The binder covered a largely hydrophobic surface of a Bacillota glycosyltransferase, made up of a strand near the target's amino terminus and the helices on either side of it, with polar and charged residues around the rim. All structures and outcomes described here were computed, and none was measured in an experiment.

The target sequence was: MDKLVAAIVVTYNRKNLLLENIECLKQQSESDKLDIIIIDNASTDGTESALQPYILDKSIIYINTGSNLGGAGGFNFGISYAAKNNINIYG

The starting design, a 74-residue minibinder, was: DEEILKLMLRLAKKFNGIVVVFMRKPGKAYGIRLDDKDITVYDENGNEIDVEVKEKSVEERLKKIAKKLLKKLN

Folding the sequences together gives this model.
């Protein structure tokens, strides 16, 4: 199903805040029409491990950039990803 | 369109610092980020763009910007 809205969250070493944000995003009344894209700027606090349940059940799209691109760099990456992949979301 | 606008506005206001992306056509998208009172708009390549609005309140500026971007996506 093509989705018209995506939420892009850029994170760096903010594991617990990120988990709270993901749960709130999933509880939005139209969450089945919202893609959640997490751009991880190479966190070292266990963020990727904590996200595994969401990655495995496909609640989020997780991308580790491998380096700290800064907030703006992370958003640029995420927006380009969403724009190019909004019709090719793999289930 | 009104339901999509409401969702975008709710998300942008509730989640400081996230980007809410509107996508209507393949490869055509805009993003809005609200960071406290700062509104940043992104094009489909992730570049910041200027969207001029005359409203003074952050909420009204956000609403006007989102409406303009949804219109450009049609």
């Amino acid at each position: 199903m093509d989705k018209l809205v995506a939420a892009i969250v850029v994170t760096y070493n903010r594991k617990n805040l990120l988990l709270e944000n993901i749960e709130c995003l999933k509880q939005q009344s139209e969450s089945d029409k919202l893609d959640i894209i997490i751009i991880d700027n190479a966190s070292t606090d266990g963020t990727e491990s904590a996200l595994q349940p969401y990655i495995l059940d496909k609640s989020i799209i997780y991308i580790n950039t491998g380096s700290n691109l800064g907030g703006a760099g992370g958003f640029n990456f995420g927006i380009s990803y969403a724009a190019k992949n909004n019709i090719n979301i793999y289930g | 369109d009104e339901e999509i606008l409401k969702l975008m506005l709710r998300l942008a206001k509730k989640f400081n610092g996230i980007v809410v992306v509107f996508m209507r056509k393949p490869g055509k998208a805009y993003g809005i980020r609200l960071d406290d009172k700062d509104i940043t708009v992104y094009d489909e390549n992730g570049n910041e763009i200027d969207v001029e609005v005359k409203e003074k309140s952050v909420e009204e500026r956000l609403k006007k910007i989102a409406k303009k971007l949804l219109k450009k996506l049609n």

In the starting model, binder Val19, Val21 and Met23 formed backbone hydrogen bonds with target Ile8, Ala6 and Leu4, respectively. The binder's first helix and the following loop placed Leu11 and Phe15 on one side of this target strand, while binder Arg33 and Tyr42 met target Phe75 and Ile79 on the other. Each variant was compared with its parent, the best design up to that point.

The replacement Phe22Ser, in the binder's first strand, left predicted binding about the same. Both phenylalanine and serine only grazed target Leu4, which suggested that the ring contributed little. New contacts appeared along the binder's first helix, including Leu7 against target Val5, but the starting design remained the parent.

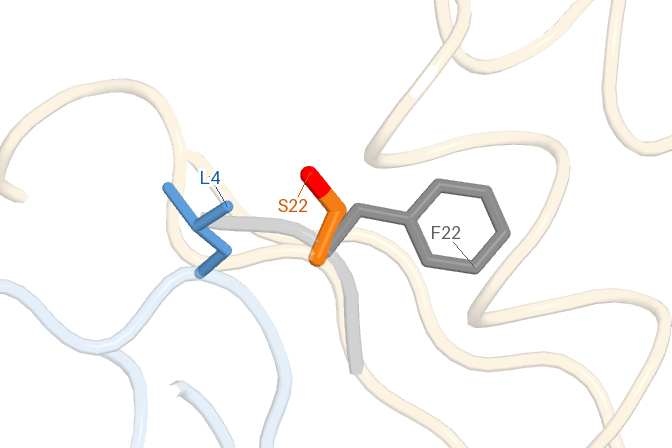
Phe22Ser is shown near target Leu4, with the old side chain in gray, the new one in orange and the target's residues in blue. Only one of the repeated predictions is pictured each time, with dashes for its possible hydrogen bonds; the text follows the consensus of the predictions, so the two can differ.

Glu44Lys, in a binder loop, was neutral in its predicted effect and was not kept. Either side chain made only marginal contact with target Ile79, Ser80 and Ala83. None of these is charged, which may explain why reversing the charge mattered so little.

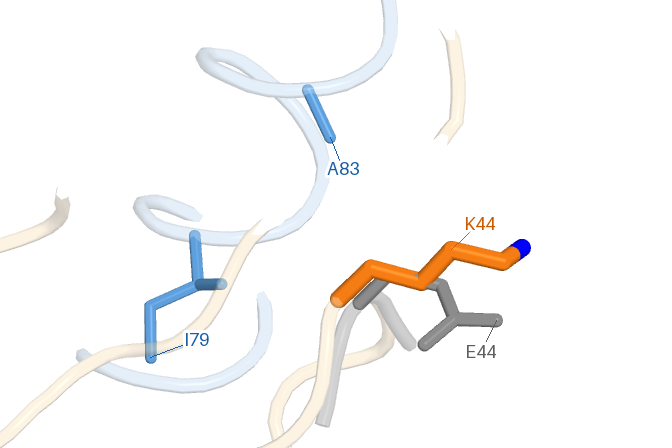
Glu44Lys is shown with target Ile79 and Ala83.

When Phe22Ser was combined with Met23Ile in the first strand, the modelled interaction became stronger. The binder shifted on the target: Ser22 now formed a backbone hydrogen bond with target Ala6 and lay against Ile8, while binder Val19 lost its backbone bond to target Ile8. Ile23 only brushed target Leu4 and Val5, giving up methionine's bond to Leu4 and its contacts with Ala82 and Asn86. Since Phe22Ser alone had been neutral, the gain required Met23Ile, by itself or together with the serine. Isoleucine's preference for extended backbone may have favored the new strand pairing. This variant became the parent.

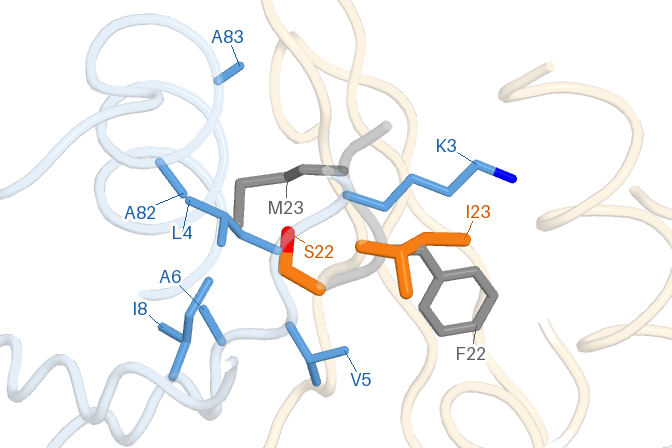
Met23Ile and Phe22Ser are shown with target Lys3 to Ala6, Ile8, Ala82 and Ala83.

Val21Ile, in the same strand, made no appreciable difference to computed binding. Valine had scarcely reached target Val5 and Ala6, whereas isoleucine rested on Ala7. There was apparently room for the extra carbon but little benefit from it, and the parent was retained.

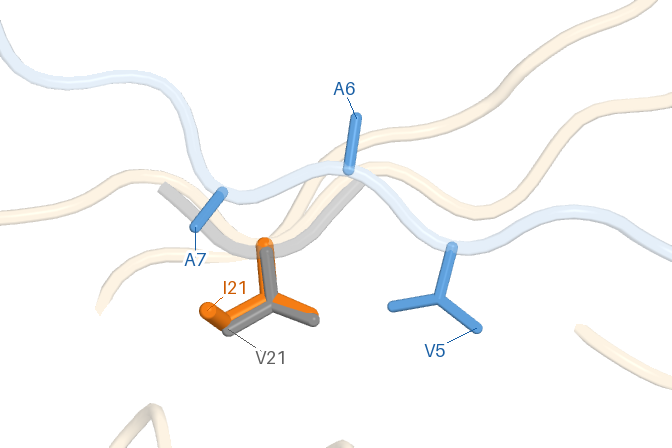
Val21Ile is shown beside target Val5, Ala6 and Ala7.

With Leu11Met in the first helix and Val19Tyr in the following loop, predicted binding was much weaker. Met11 kept leucine's contact with target Leu34 and exchanged Gln28 for Ala7 and Leu25. Valine had sat against target Ala7 and Ile8, but Tyr19 only skimmed Ile8 and Phe75. The binder also moved, separating its Val20 from target Ile79 and its Arg24 from target Ala82. Tyrosine may have been too bulky for the site, although the two replacements were not tested separately. Neither was kept.

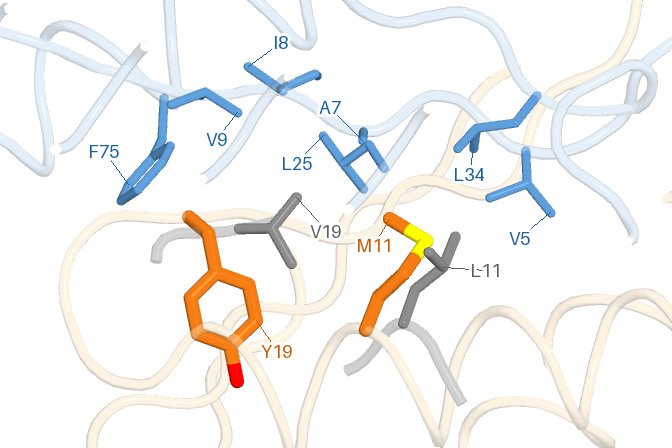
Val19Tyr and Leu11Met are shown among target residues including Ala7, Ile8, Leu25, Leu34 and Phe75.

Pro26Asn, in the loop after the first strand, was predicted to strengthen binding and was carried forward. Proline had lain at the fringe of target Asp2 and Asn86, and asparagine was similarly peripheral to Asn86 and Tyr90. Elsewhere, binder Ile4 gained contact with target Val5. The local contacts did not explain the gain, though release of proline's backbone constraint was a possible cause.

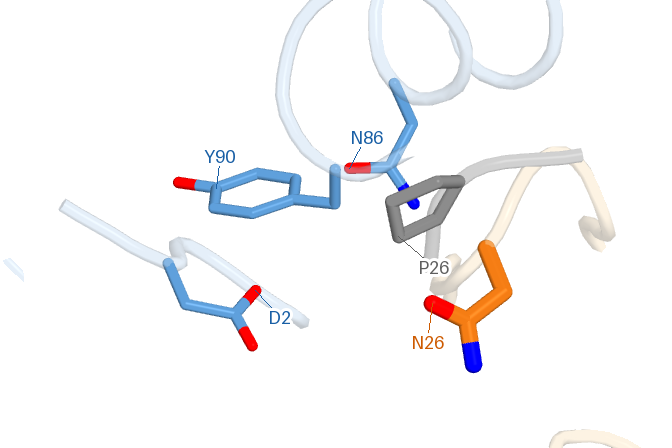
Pro26Asn is shown with target Asp2, Asn86 and Tyr90.

Leu7Tyr and Phe15Tyr together sent computed binding down. In the first helix, Tyr7 kept leucine's contact with target Val5 and added Lys33 and Leu34. In the loop, Tyr15 stayed on target Cys24 and Leu25, reached Gln28 and hydrogen-bonded to the Cys24 backbone. Binder Ile4, however, lost target Val5. The added contacts may not have repaid the cost of accommodating larger side chains and partly burying their hydroxyl groups, and the pair was discarded.

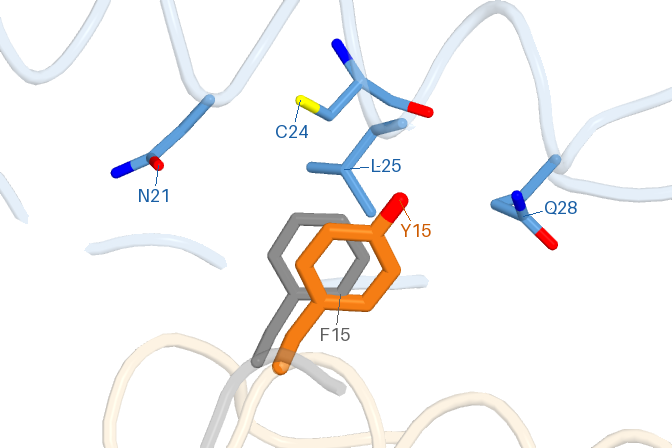
Phe15Tyr is shown with target Asn21, Cys24, Leu25 and Gln28.

After Arg10Lys, in the first helix, the modelled interaction was essentially unchanged. Lysine formed a hydrogen bond with target Gln28, which arginine had only just reached. Such bonds at a rim compete with water and often add little, and the parent kept its arginine.

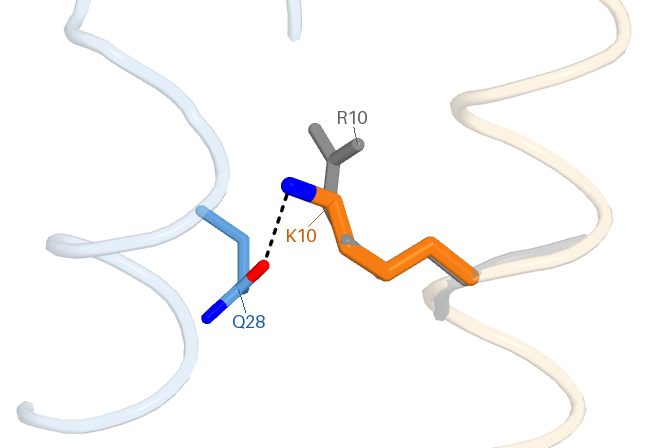
Arg10Lys is shown next to target Gln28.

Gly31Ala, in the second strand, had a positive predicted effect. Glycine had made no consistent contact, whereas the alanine methyl group settled against target Ile79. Binder Val20 took over from Ser22 in packing against target Ile8, and binder Arg24 gained a hydrogen bond to the backbone of target Ala82. Alanine probably filled a small hydrophobic gap and may also have steadied the strand. It was incorporated into the parent.

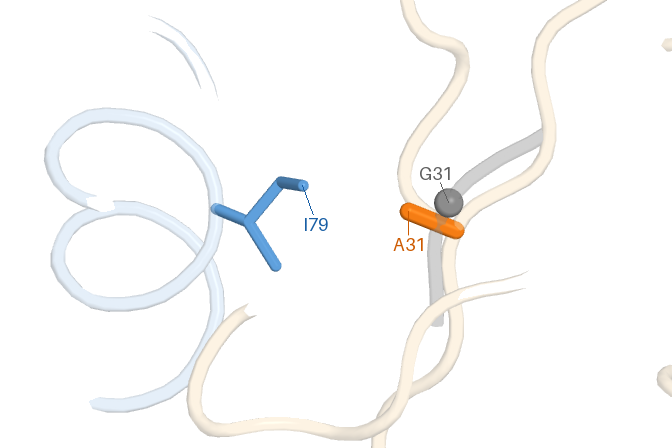
Gly31Ala is shown with target Ile79.

Arg33Glu, further along that strand, left computed binding roughly level and was not adopted. Arginine had lain against target Phe75, which the shorter glutamate hardly reached, and binder Val20 lost its packing against target Ile8. The arginine contact therefore appeared dispensable.

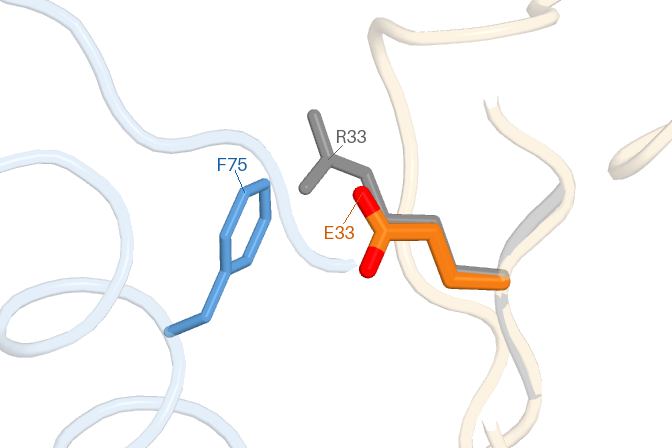
Arg33Glu is shown beside target Phe75.

Phe15Arg was predicted to weaken binding severely and was rejected. The parent's ring had extended from the binder loop onto target Cys24, Leu25 and Gln28. The variant could not be placed reliably on the target, so its contacts were unknown, but a charged group was presumably ill suited to a patch that had accommodated a nonpolar ring.

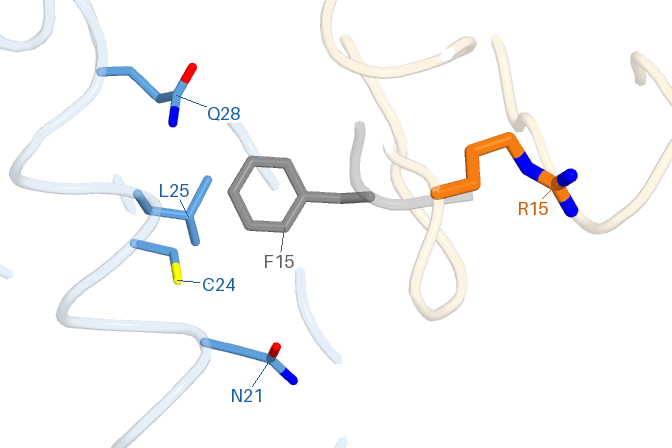
Phe15Arg is laid onto the parent's pose, with target Asn21, Cys24, Leu25 and Gln28.

With Val19Lys, in the same loop, computed binding fell sharply, and the parent stood. Valine had rested on target Ala7, and no dependable bound arrangement emerged for lysine. Together with the earlier tyrosine-containing variant, this suggested that the site preferred a compact, nonpolar side chain.

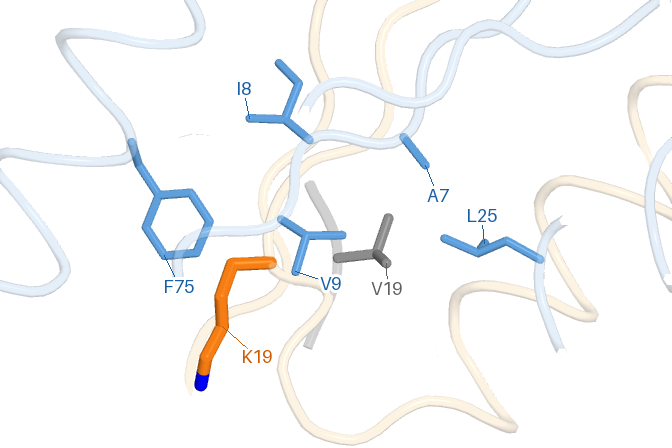
Val19Lys is shown with target Ala7, Ile8, Val9, Leu25 and Phe75.

Tyr42Asn in the third strand, paired with Glu44Leu in the adjoining loop, made the modelled interaction far weaker. Tyr42 had covered target Ile79, while Glu44 had only grazed Ile79, Ser80 and Ala83; the variant's position on the target was uncertain. Loss of the aromatic contact was a plausible cause, given that position 44 had earlier tolerated lysine, but an effect of leucine could not be excluded. Both were dropped.

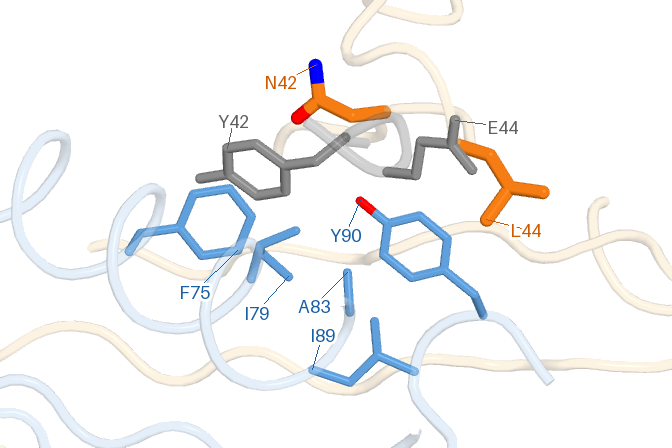
Glu44Leu and Tyr42Asn are shown with target Phe75, Ile79, Ala83, Ile89 and Tyr90.

The predicted effect of Val20Met, in the first strand, was negative. Methionine preserved the backbone hydrogen bond with target Ile8 and the contacts with Phe75 and Ile79, but no longer packed against Ile8. Binder Asn45 also lost its hydrogen bond to target Ser80. The short, branched valine probably fitted better between the target's strand and helix, and it was retained.

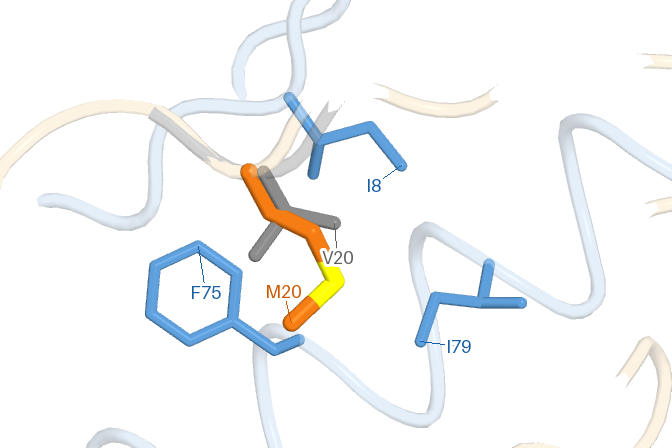
Val20Met is shown with target Ile8, Phe75 and Ile79.

Ile23Ser gave much weaker predicted binding and was set aside. Isoleucine had touched target Leu4 and Val5 only lightly, and the variant had no trustworthy placement, so contacts did not account for the size of the loss. A branched hydrophobic residue may have been needed to hold the binder's first strand in shape, consistent with the earlier gain involving Met23Ile.

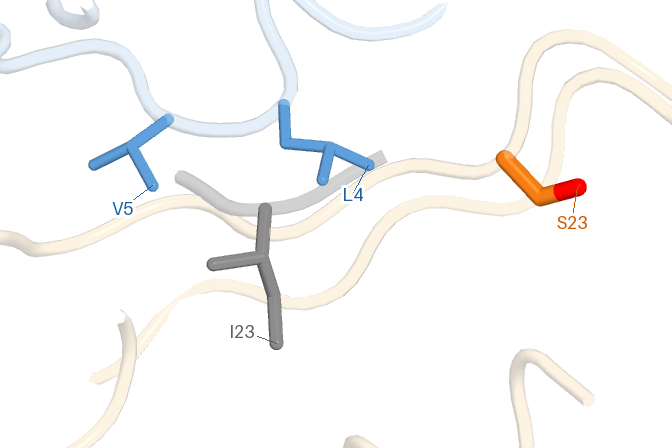
Ile23Ser is superimposed on the parent's pose, beside target Leu4 and Val5.

Lys25Asn, at the end of the first strand, brought computed binding down steeply and was not kept. Lysine had lain against target Leu4, probably through the hydrocarbon part of its side chain. The shorter, polar asparagine offers little such surface, although the variant's complex was too uncertain to confirm this explanation.

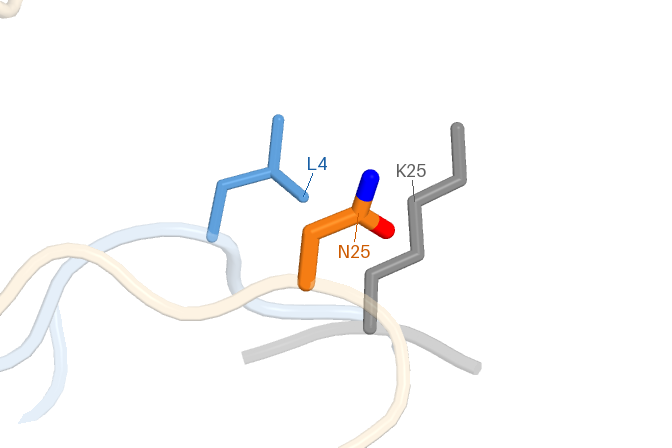
Lys25Asn is shown next to target Leu4.

With Arg10Thr in the first helix and Glu44Lys in the loop after the third strand, predicted binding was stronger, and both were kept. In this parent, Arg10 had formed a salt bridge with target Glu30, whereas Thr10 merely brushed Gln28. Lys44, like glutamate, stayed at the edge of target Ile79, Ser80 and Ala83. These contacts did not explain the improvement. Glu44Lys had been neutral alone, but in a different parent, so neither replacement could be given the credit.

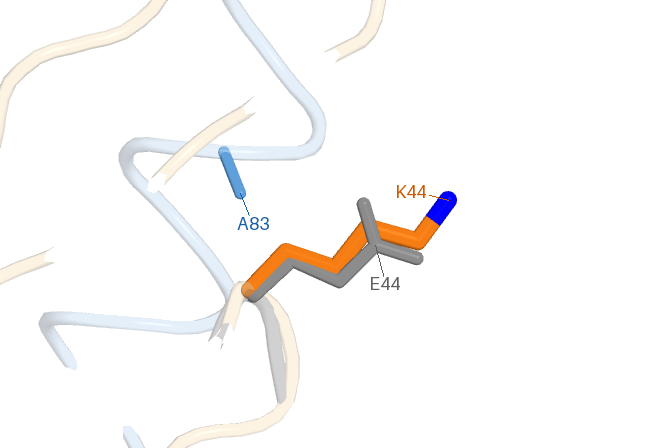
Glu44Lys is shown near target Ala83.

This variant was the best design overall, with far stronger predicted binding than the start. It carried Arg10Thr, Phe22Ser, Met23Ile, Pro26Asn, Gly31Ala and Glu44Lys.

Its sequence was: DEEILKLMLTLAKKFNGIVVVSIRKNGKAYAIRLDDKDITVYDKNGNEIDVEVKEKSVEERLKKIAKKLLKKLN

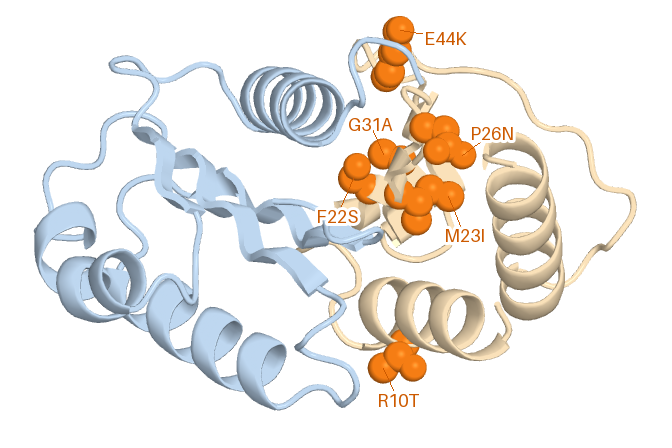
The whole final complex is shown with the target in pale blue, the binder in pale orange and the side chains that differ from the start as orange spheres.

Taken together, the predictions favored a binder that paired a strand with the target's own and covered both flanks with nonpolar side chains. Binder Val20, Ser22 and Arg24 supplied backbone hydrogen bonds to target Ile8, Ala6 and Leu4, and Arg24 added a salt bridge with target Asp35. Along this stretch of the binder, the models preferred compact, branched hydrophobic residues at positions 19, 20 and 23, and the long lysine side chain at 25 against target Leu4. On one flank they favored phenylalanine at binder position 15, over target Cys24 and Leu25. On the other they favored surrounding target Ile79 with binder Val20, a small Ala31 and probably the aromatic Tyr42. Asparagine was preferred to proline at binder loop position 26, while positions 10, 33 and 44 tolerated changes of charge. The predictions disfavored a positive charge at binder position 15 or 19, methionine at 20 and short polar residues at 23 or 25, as well as the paired replacements that brought tyrosine to positions 7, 15 or 19.